Student: The target is a MerR family transcriptional regulator from Streptomyces.

Target sequence: MEELAKEAGIPVRTVRFYRERGLISPPRREGRIAWYDDHHLARLRTIAGLLERGHTLTGIADLARTFESGRDVAEVLGLGEPTEETPVRLTPERLADYFEGEVTPENLAAALDLGYLATDGDEIVHMSRRLLEVSAELVREGVPLATVLSAARRVREHADALAELFVSALEAHSDEREPPQLRPLARAVVDAELSMALDRRLRHENTARPPRGPAS

Starting minibinder: MMTEEERRRARAARIFRVLARSFGPRFSDDEIERLAEVLAEIFGVPLSFMEEQLERYLRRRRQ

The predicted pose of the binder on its target:
């Protein structure tokens, strides 16, 4: 604990207080030795950032308790939904640089509704750098942003159904342990099936009619 | 304690203020009005509530 507190730049009593409030997880123990890791340090830095933005410890603890309750709490704090994706803070100028004349009220609303955009104070945040970059590439290739966002909604519906399928399969075998390979295996299955589906779709179109080249 | 409807209204108003401030120089008055309309739709708040936010924005811009 003392090394963690020193690296985080806060008193040991403050780290202990956070642990008692459930804001950080307990250490891993090996005999009499307590091991803290980089996840504990990252959590302390997140707490410090929220405090600097004017949140209270009670508010942060309430957020931690209510992650399961839904997106309203995360949205109140301007963080959007929890995700493993890397968010990007954007100025209006940078967002326009990605999409220029495609930044419309309708497209902003669609992106907000999908949870791709959020606000954090006076700042705009895109919740996924890679989705931002892929979307911008599609627009540069001539796909209207409205079309990109409409497709994204449909992909989201399929992804939600797939996530439910994999979670339900785990619950059906209910040994109460999350397999450590659930996410990599689910991704591998979905990636392989998508590849095969694209092969079938493109093979069918080639045999059904000759290729015409890019639409003009 | 805020009701669900009060939370939706507060959220919609906050987002409108941020977006109007951020994109107002790039948007026409018709586009800013359209922004209020689409935000009312996606957040499920009365259009009249978002029109109040729009009027407040337009008054401040004139000053």
């Amino acid at each position: 604990m003392e090394e963690l507190a020193k690296e985080a730049g806060i008193p040991v009593r403050t780290v202990r207080f956070y642990r008692e409030r459930g804001l950080i997880s307990p250490p891993r123990r090996e005999g009499r030795i307590a091991w803290y890791d980089d996840h504990h340090l990252a959590r302390l830095r997140t707490i410090a950032g929220l405090l600097e933005r004017g949140h209270t410890l009670t508010g942060i603890a309430d957020l931690a308790r209510t992650f399961e309750s839904g997106r309203d709490v995360a949205e109140v704090l301007g963080l959007g939904e929890p995700t493993e994706e890397t968010p990007v803070r954007l100025t209006p100028e940078r967002l326009a640089d990605y999409f220029e004349g495609e930044v419309t009220p309708e497209n902003l609303a669609a992106a907000l509704d999908l949870g791709y955009l959020a606000t954090d104070g006076d700042e705009i945040v895109h919740m996924s750098r890679r989705l931002l970059e892929v979307s911008a590439e599609l627009v540069r290739e001539g796909v209207p942003l409205a079309t990109v966002l409409s497709a994204a909604r449909r992909v989201r519906e399929h992804a939600d159904a797939l996530a439910e399928l994999f979670v339900s399969a785990l619950e059906a075998h209910s040994d109460e342990r999350e397999p450590p390979q659930l996410r990599p295996l689910a991704r591998a299955v979905v990636d392989a099936e998508l590849s095969m589906a694209l092969d079938r779709r493109l093979r069918h179109e080639n045999t059904a009619r000759p290729p015409r080249g890019p639409a003009s | 304690m805020m009701t669900e409807e009060e939370r939706r209204r507060a959220r919609a108003a906050r987002i409108f203020r941020v977006l109007a401030r951020s994109f107002g120089p790039r948007f026409s008055d018709d586009e800013i009005e359209r922004l209020a309309e689409v935000l009312a739709e996606i957040f499920g708040v009365p259009l009249s509530f978002m029109e109040e936010q729009l009027e407040r924005y337009l008054r401040r811009r004139r000053q």

Tutor: Every structure and binding outcome here is a prediction, with no affinity measurement behind it.

Student: What happens with E4Y, S22L and F27M in the binder?

Tutor: Glu4 has no steady target contact, Ser22 touches the target's Pro92, and the loop residue Phe27 lies against its Val103, Thr104, Pro105 and Leu108. The variant is predicted to impair binding. Tyr4 stays clear, and Leu22 adds target Ile124 while binder Leu19 loses it. Met27 keeps only Pro105, so a flexible chain may cover this patch less well than a ring. The starting design remains the parent sequence.

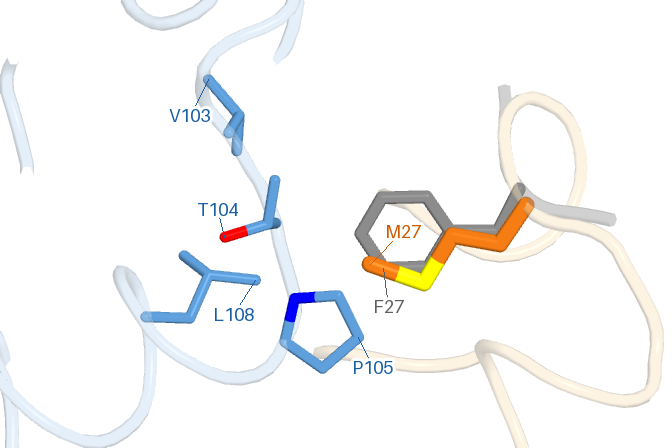
F27M beside target Val103, Thr104, Pro105 and Leu108, with the old side chain gray, the new one orange and target residues blue. Only one of the repeated predictions is pictured each time, with dashes for its possible hydrogen bonds; only those that persist from model to model count as bonds in the text.

Student: And G24A with I42V?

Tutor: Gly24, in the first helix, has no steady contact; Ile42, in the second, rests on target Ala109. This pair comes out ahead and becomes the parent sequence. Val42 reaches both Ala109 and Asp113, and binder Arg26 now meets target Glu93. Ala24 stays off the target but may steady its helix. Either substitution could be responsible.

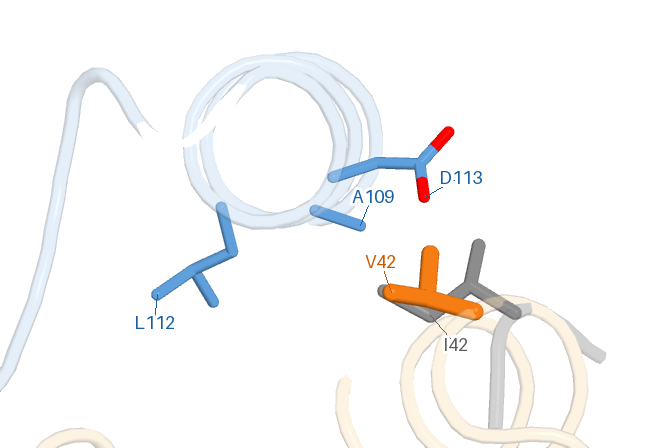
I42V with target Ala109, Leu112 and Asp113.

Student: What about I15W?

Tutor: Ile15, in the first helix, sits against target Leu112 and Thr119. Tryptophan is predicted to be harmful. The binder adopts another pose, with Trp15 against target Leu90, Thr91, Pro92, Leu95 and Ile124. The large ring probably cannot fit where isoleucine does.

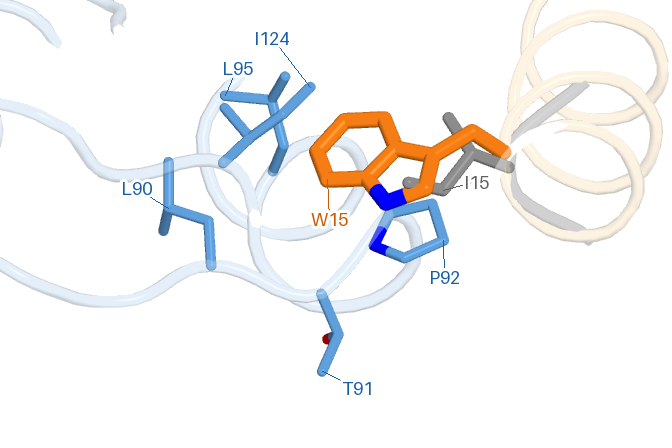
I15W with target Leu90, Thr91, Pro92, Leu95 and Ile124, the parent overlaid on the variant's pose.

Student: Suppose F27M is paired with M1G?

Tutor: Met1 makes no lasting contact, while Phe27 covers the target patch from Val103 to Leu108. The variant falls behind in the prediction. Gly1 stays clear, and Met27 keeps Thr104 and Pro105 but misses Val103 and Leu108. Both variants with Met27 lose that hydrophobic packing, which suggests the ring matters, though neither isolates it.

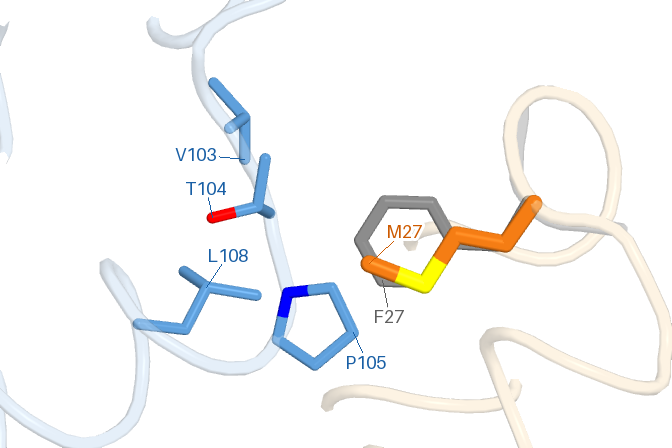
F27M against target Val103, Thr104, Pro105 and Leu108.

Student: How does V38A fare?

Tutor: Val38, in the second helix, contacts target Pro105, Glu106 and Ala109. Alanine is predicted to improve binding and is carried forward. It only grazes those residues, but binder Glu31 now reaches Pro105 and binder Leu39 reaches Ala109. Removing a side chain that branches near the backbone may let the helix form or settle more easily.

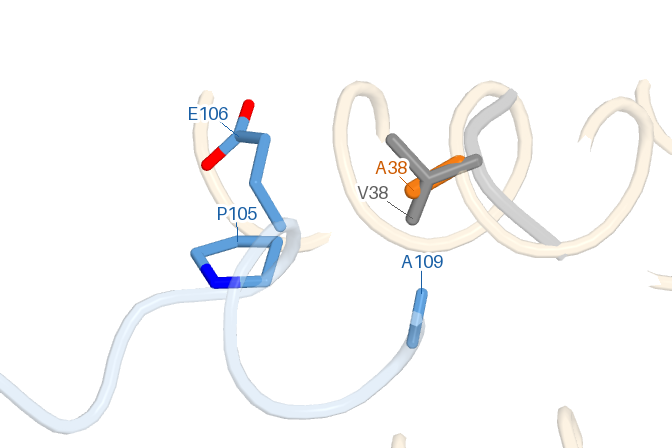
V38A facing target Pro105, Glu106 and Ala109.

Student: What do L19F, F23K and L39Y do together?

Tutor: Leu19 touches target Ile124, Phe23 nestles among Pro92, Val103, Leu108 and Ile124, and Leu39 meets Ala109. The variant comes out far behind, with no reliable placement from which to read contacts. Putting charged lysine into a hydrophobic patch is a plausible cause, but the added aromatic rings could also crowd the interface.

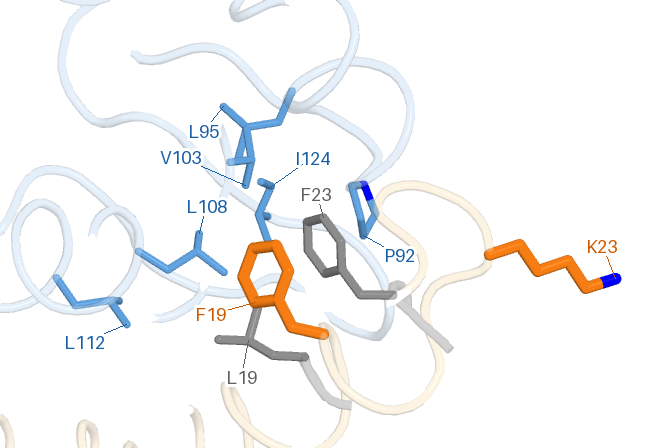
L19F and F23K with target Pro92, Leu95, Val103, Leu108, Leu112 and Ile124.

Student: And I15V, R26Y and L35I?

Tutor: Ile15 contacts target Leu112 and Thr119, Arg26 brushes Pro92, Glu93 and Ala96, and Leu35 rests on Pro105. These substitutions are predicted to impair binding. Val15 and Ile35 keep their partners, and Tyr26 lies against Pro92 and hydrogen-bonds to Glu93, while binder Leu39 loses Ala109. The contacts do not clearly explain the result; a new hydrogen bond guarantees nothing.

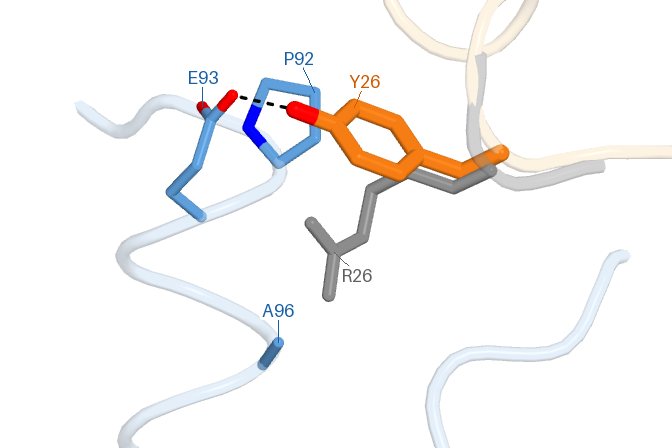
R26Y near target Pro92, Glu93 and Ala96.

Student: What about R26K, R34E and L35K?

Tutor: Arg26 makes light contact around target Glu93. Arg34 and Leu35 both lie on target Pro105, and Arg34 forms a salt bridge with Glu106. The combination is predicted to be very harmful, and its position on the target is uncertain. Glu34 would face a like charge, and Lys35 would bring charge to a nonpolar contact. Either could contribute.

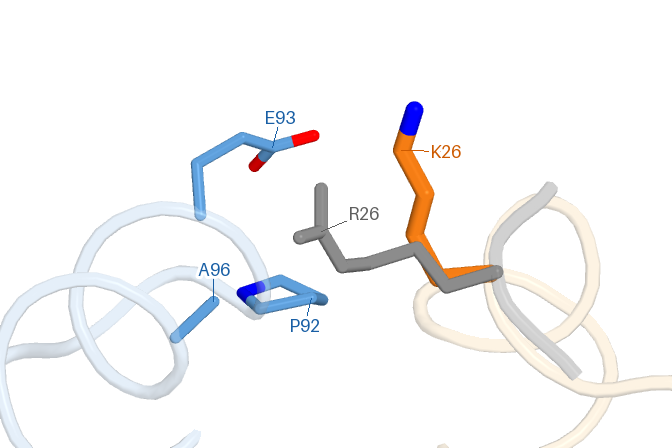
R26K with target Pro92, Glu93 and Ala96, the variant overlaid on the parent's pose.

Student: How do V18H, F27L and E31I compare with the parent sequence?

Tutor: Val18 sits against target Thr119 and Asp122, Phe27 against Thr104, Pro105 and Leu108, and Glu31 against Pro105. The prediction puts this variant far behind and yields no dependable bound structure. Losing the ring at 27 may again matter, and histidine may be too bulky at 18, but the effects cannot be separated.

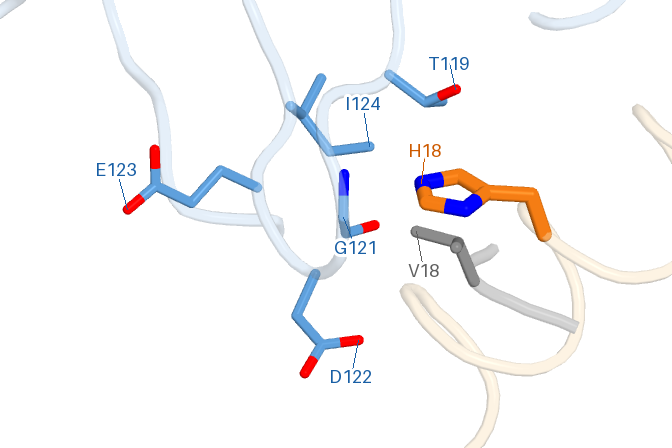
V18H with target Thr119, Gly121, Asp122, Glu123 and Ile124.

Student: And S22G with E31D?

Tutor: Ser22 touches target Pro92, and Glu31 touches Pro105. The pair is predicted to be harmless but no help, so the parent sequence stays. Gly22 only skims Pro92, and Asp31 retains Pro105. Binder Arg26 gains target Ala96, while binder Arg21 loses its salt bridge to Asp122 and Leu39 loses Ala109. That salt bridge appears dispensable.

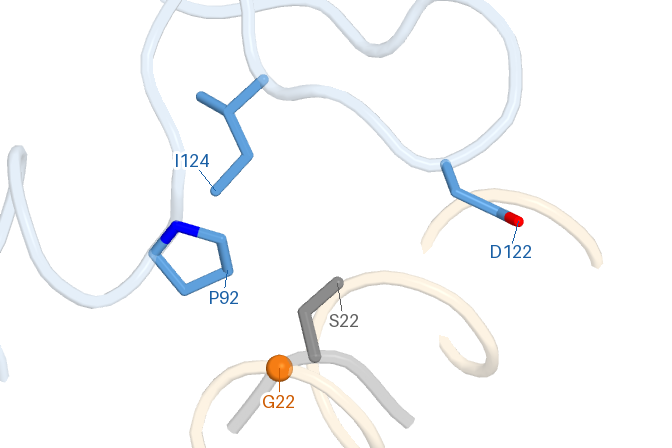
S22G near target Pro92, Asp122 and Ile124.

Student: What comes of R11E, A38Q and F43Y?

Tutor: Arg11 and Phe43 have no steady contacts, and Ala38 grazes target Pro105, Glu106 and Ala109. This variant comes out ahead, becoming the parent sequence. Gln38 lies against Glu106 and Ala109, Tyr43 brushes Leu112, and Glu11 stays clear. Binder Arg14 gains a hydrogen bond to target Thr119 and Phe27 regains Val103, though Leu39 loses Ala109. Like alanine, glutamine suits a helix and has no branch near the backbone, so shape may matter more than size at 38. No single substitution can take the credit, however.

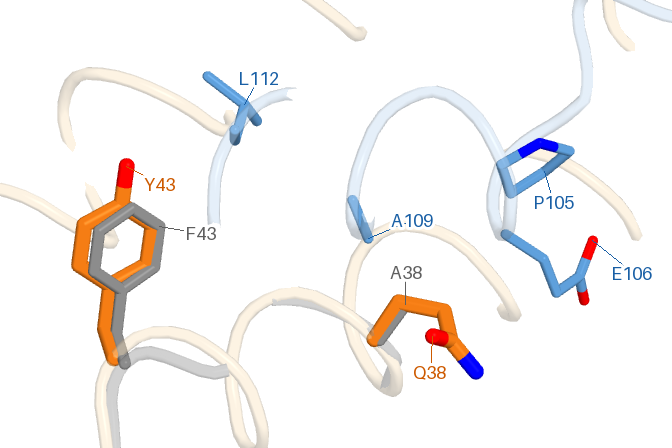
A38Q and F43Y with target Pro105, Glu106, Ala109 and Leu112, the parent overlaid on the variant's pose.

Student: What about R14H with S22G?

Tutor: Arg14 hydrogen-bonds to target Thr119, and Ser22 contacts Pro92. Predicted binding is essentially unchanged, and neither is kept. His14 bonds to the backbone of target Gly121 instead, Gly22 makes only faint contact with Pro92, and binder Arg26 picks up Ala96. One hydrogen bond may stand in for the other.

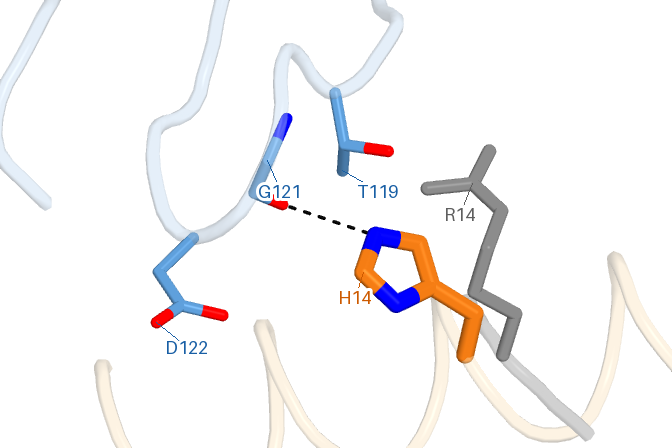
R14H beside target Thr119, Gly121 and Asp122.

Student: And R14H with E41P?

Tutor: Arg14 has its bond to target Thr119, while Glu41, in the second helix, has no steady partner. The variant comes out about level, leaving the parent sequence in place. His14 bonds to both Thr119 and the Gly121 backbone, and binder Val42 adds target Leu112. Pro41 stays off the target. Proline often disrupts helices, so any cost may be small here or offset by those contacts.

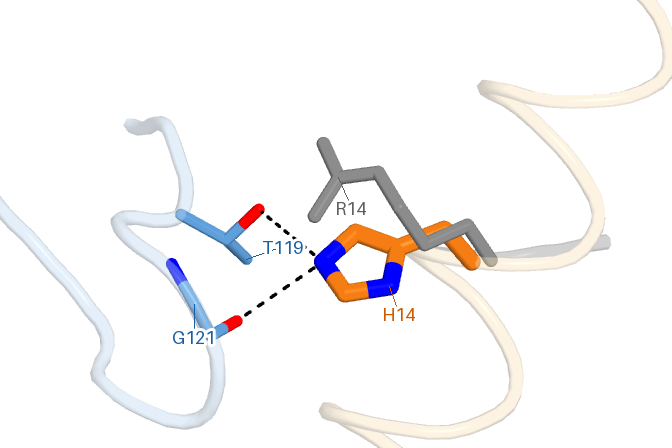
R14H with target Thr119 and Gly121.

Student: How about R26M and E31D?

Tutor: Arg26 lies against target Glu93, and Glu31 against Pro105. These are predicted to be harmless, without a gain, and are not carried forward. Met26 shifts to Pro92 and Ala96, while Asp31 keeps Pro105. Position 26 apparently does not require a positive charge.

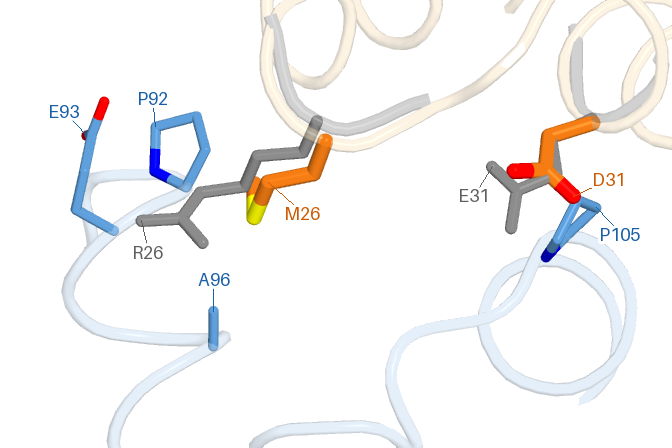
R26M and E31D with target Pro92, Glu93, Ala96 and Pro105.

Student: What does V42F do?

Tutor: Val42 contacts target Ala109 and Asp113. Phenylalanine is predicted to impair binding severely. It keeps Asp113 but loses Ala109, suggesting that the ring is too large to sit where valine and isoleucine can.

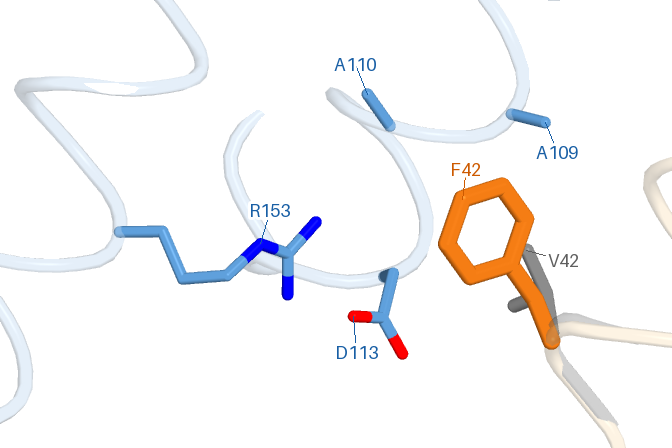
V42F with target Ala109, Ala110, Asp113 and Arg153, the parent overlaid on the variant's pose.

Student: Which design is best overall?

Tutor: The one carrying R11E, G24A, V38Q, I42V and F43Y relative to the start. It comes out far ahead of the starting design, with a confidently predicted interface.

Its sequence: MMTEEERRRAEAARIFRVLARSFAPRFSDDEIERLAEQLAEVYGVPLSFMEEQLERYLRRRRQ

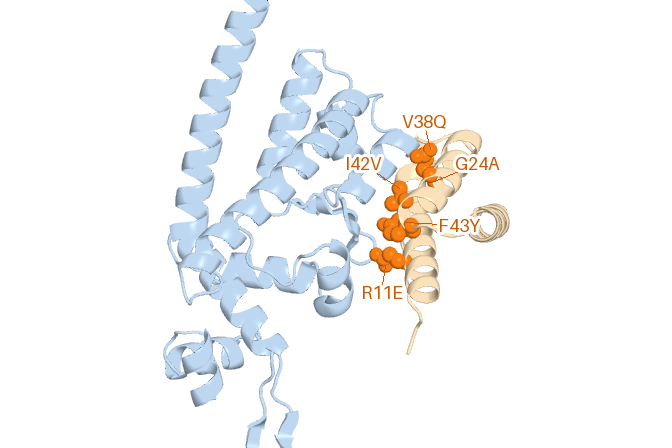
The final complex, with the target pale blue, the binder pale orange and side chains that differ from the start as orange spheres.

Student: What does this target want from a binder?

Tutor: The predictions favor a hydrophobic center: binder Phe23 among target Pro92, Val103, Leu108 and Ile124, with Phe27 covering Val103 through Pro105 and Leu108. Beside them, moderately sized aliphatic residues fit: Ile15 on target Leu112, Val18 on Thr119 and Asp122, and Leu19 on Ile124.

Along the second helix, they favor Leu35 on target Pro105, Arg34 paired with Glu106, alanine or glutamine at 38, and compact Val42 against Ala109 and Asp113. The edges are more forgiving: binder position 14 accepts arginine or histidine as a hydrogen-bonding partner, 22 serine or glycine, 26 arginine or methionine, and 31 either acidic residue.

The clearest things to avoid are large aromatic rings at 15 and 42. The predictions also discourage replacing Phe27, putting lysine at 23 or 35, and reversing the charge at 34, though those warnings rest on combined substitutions.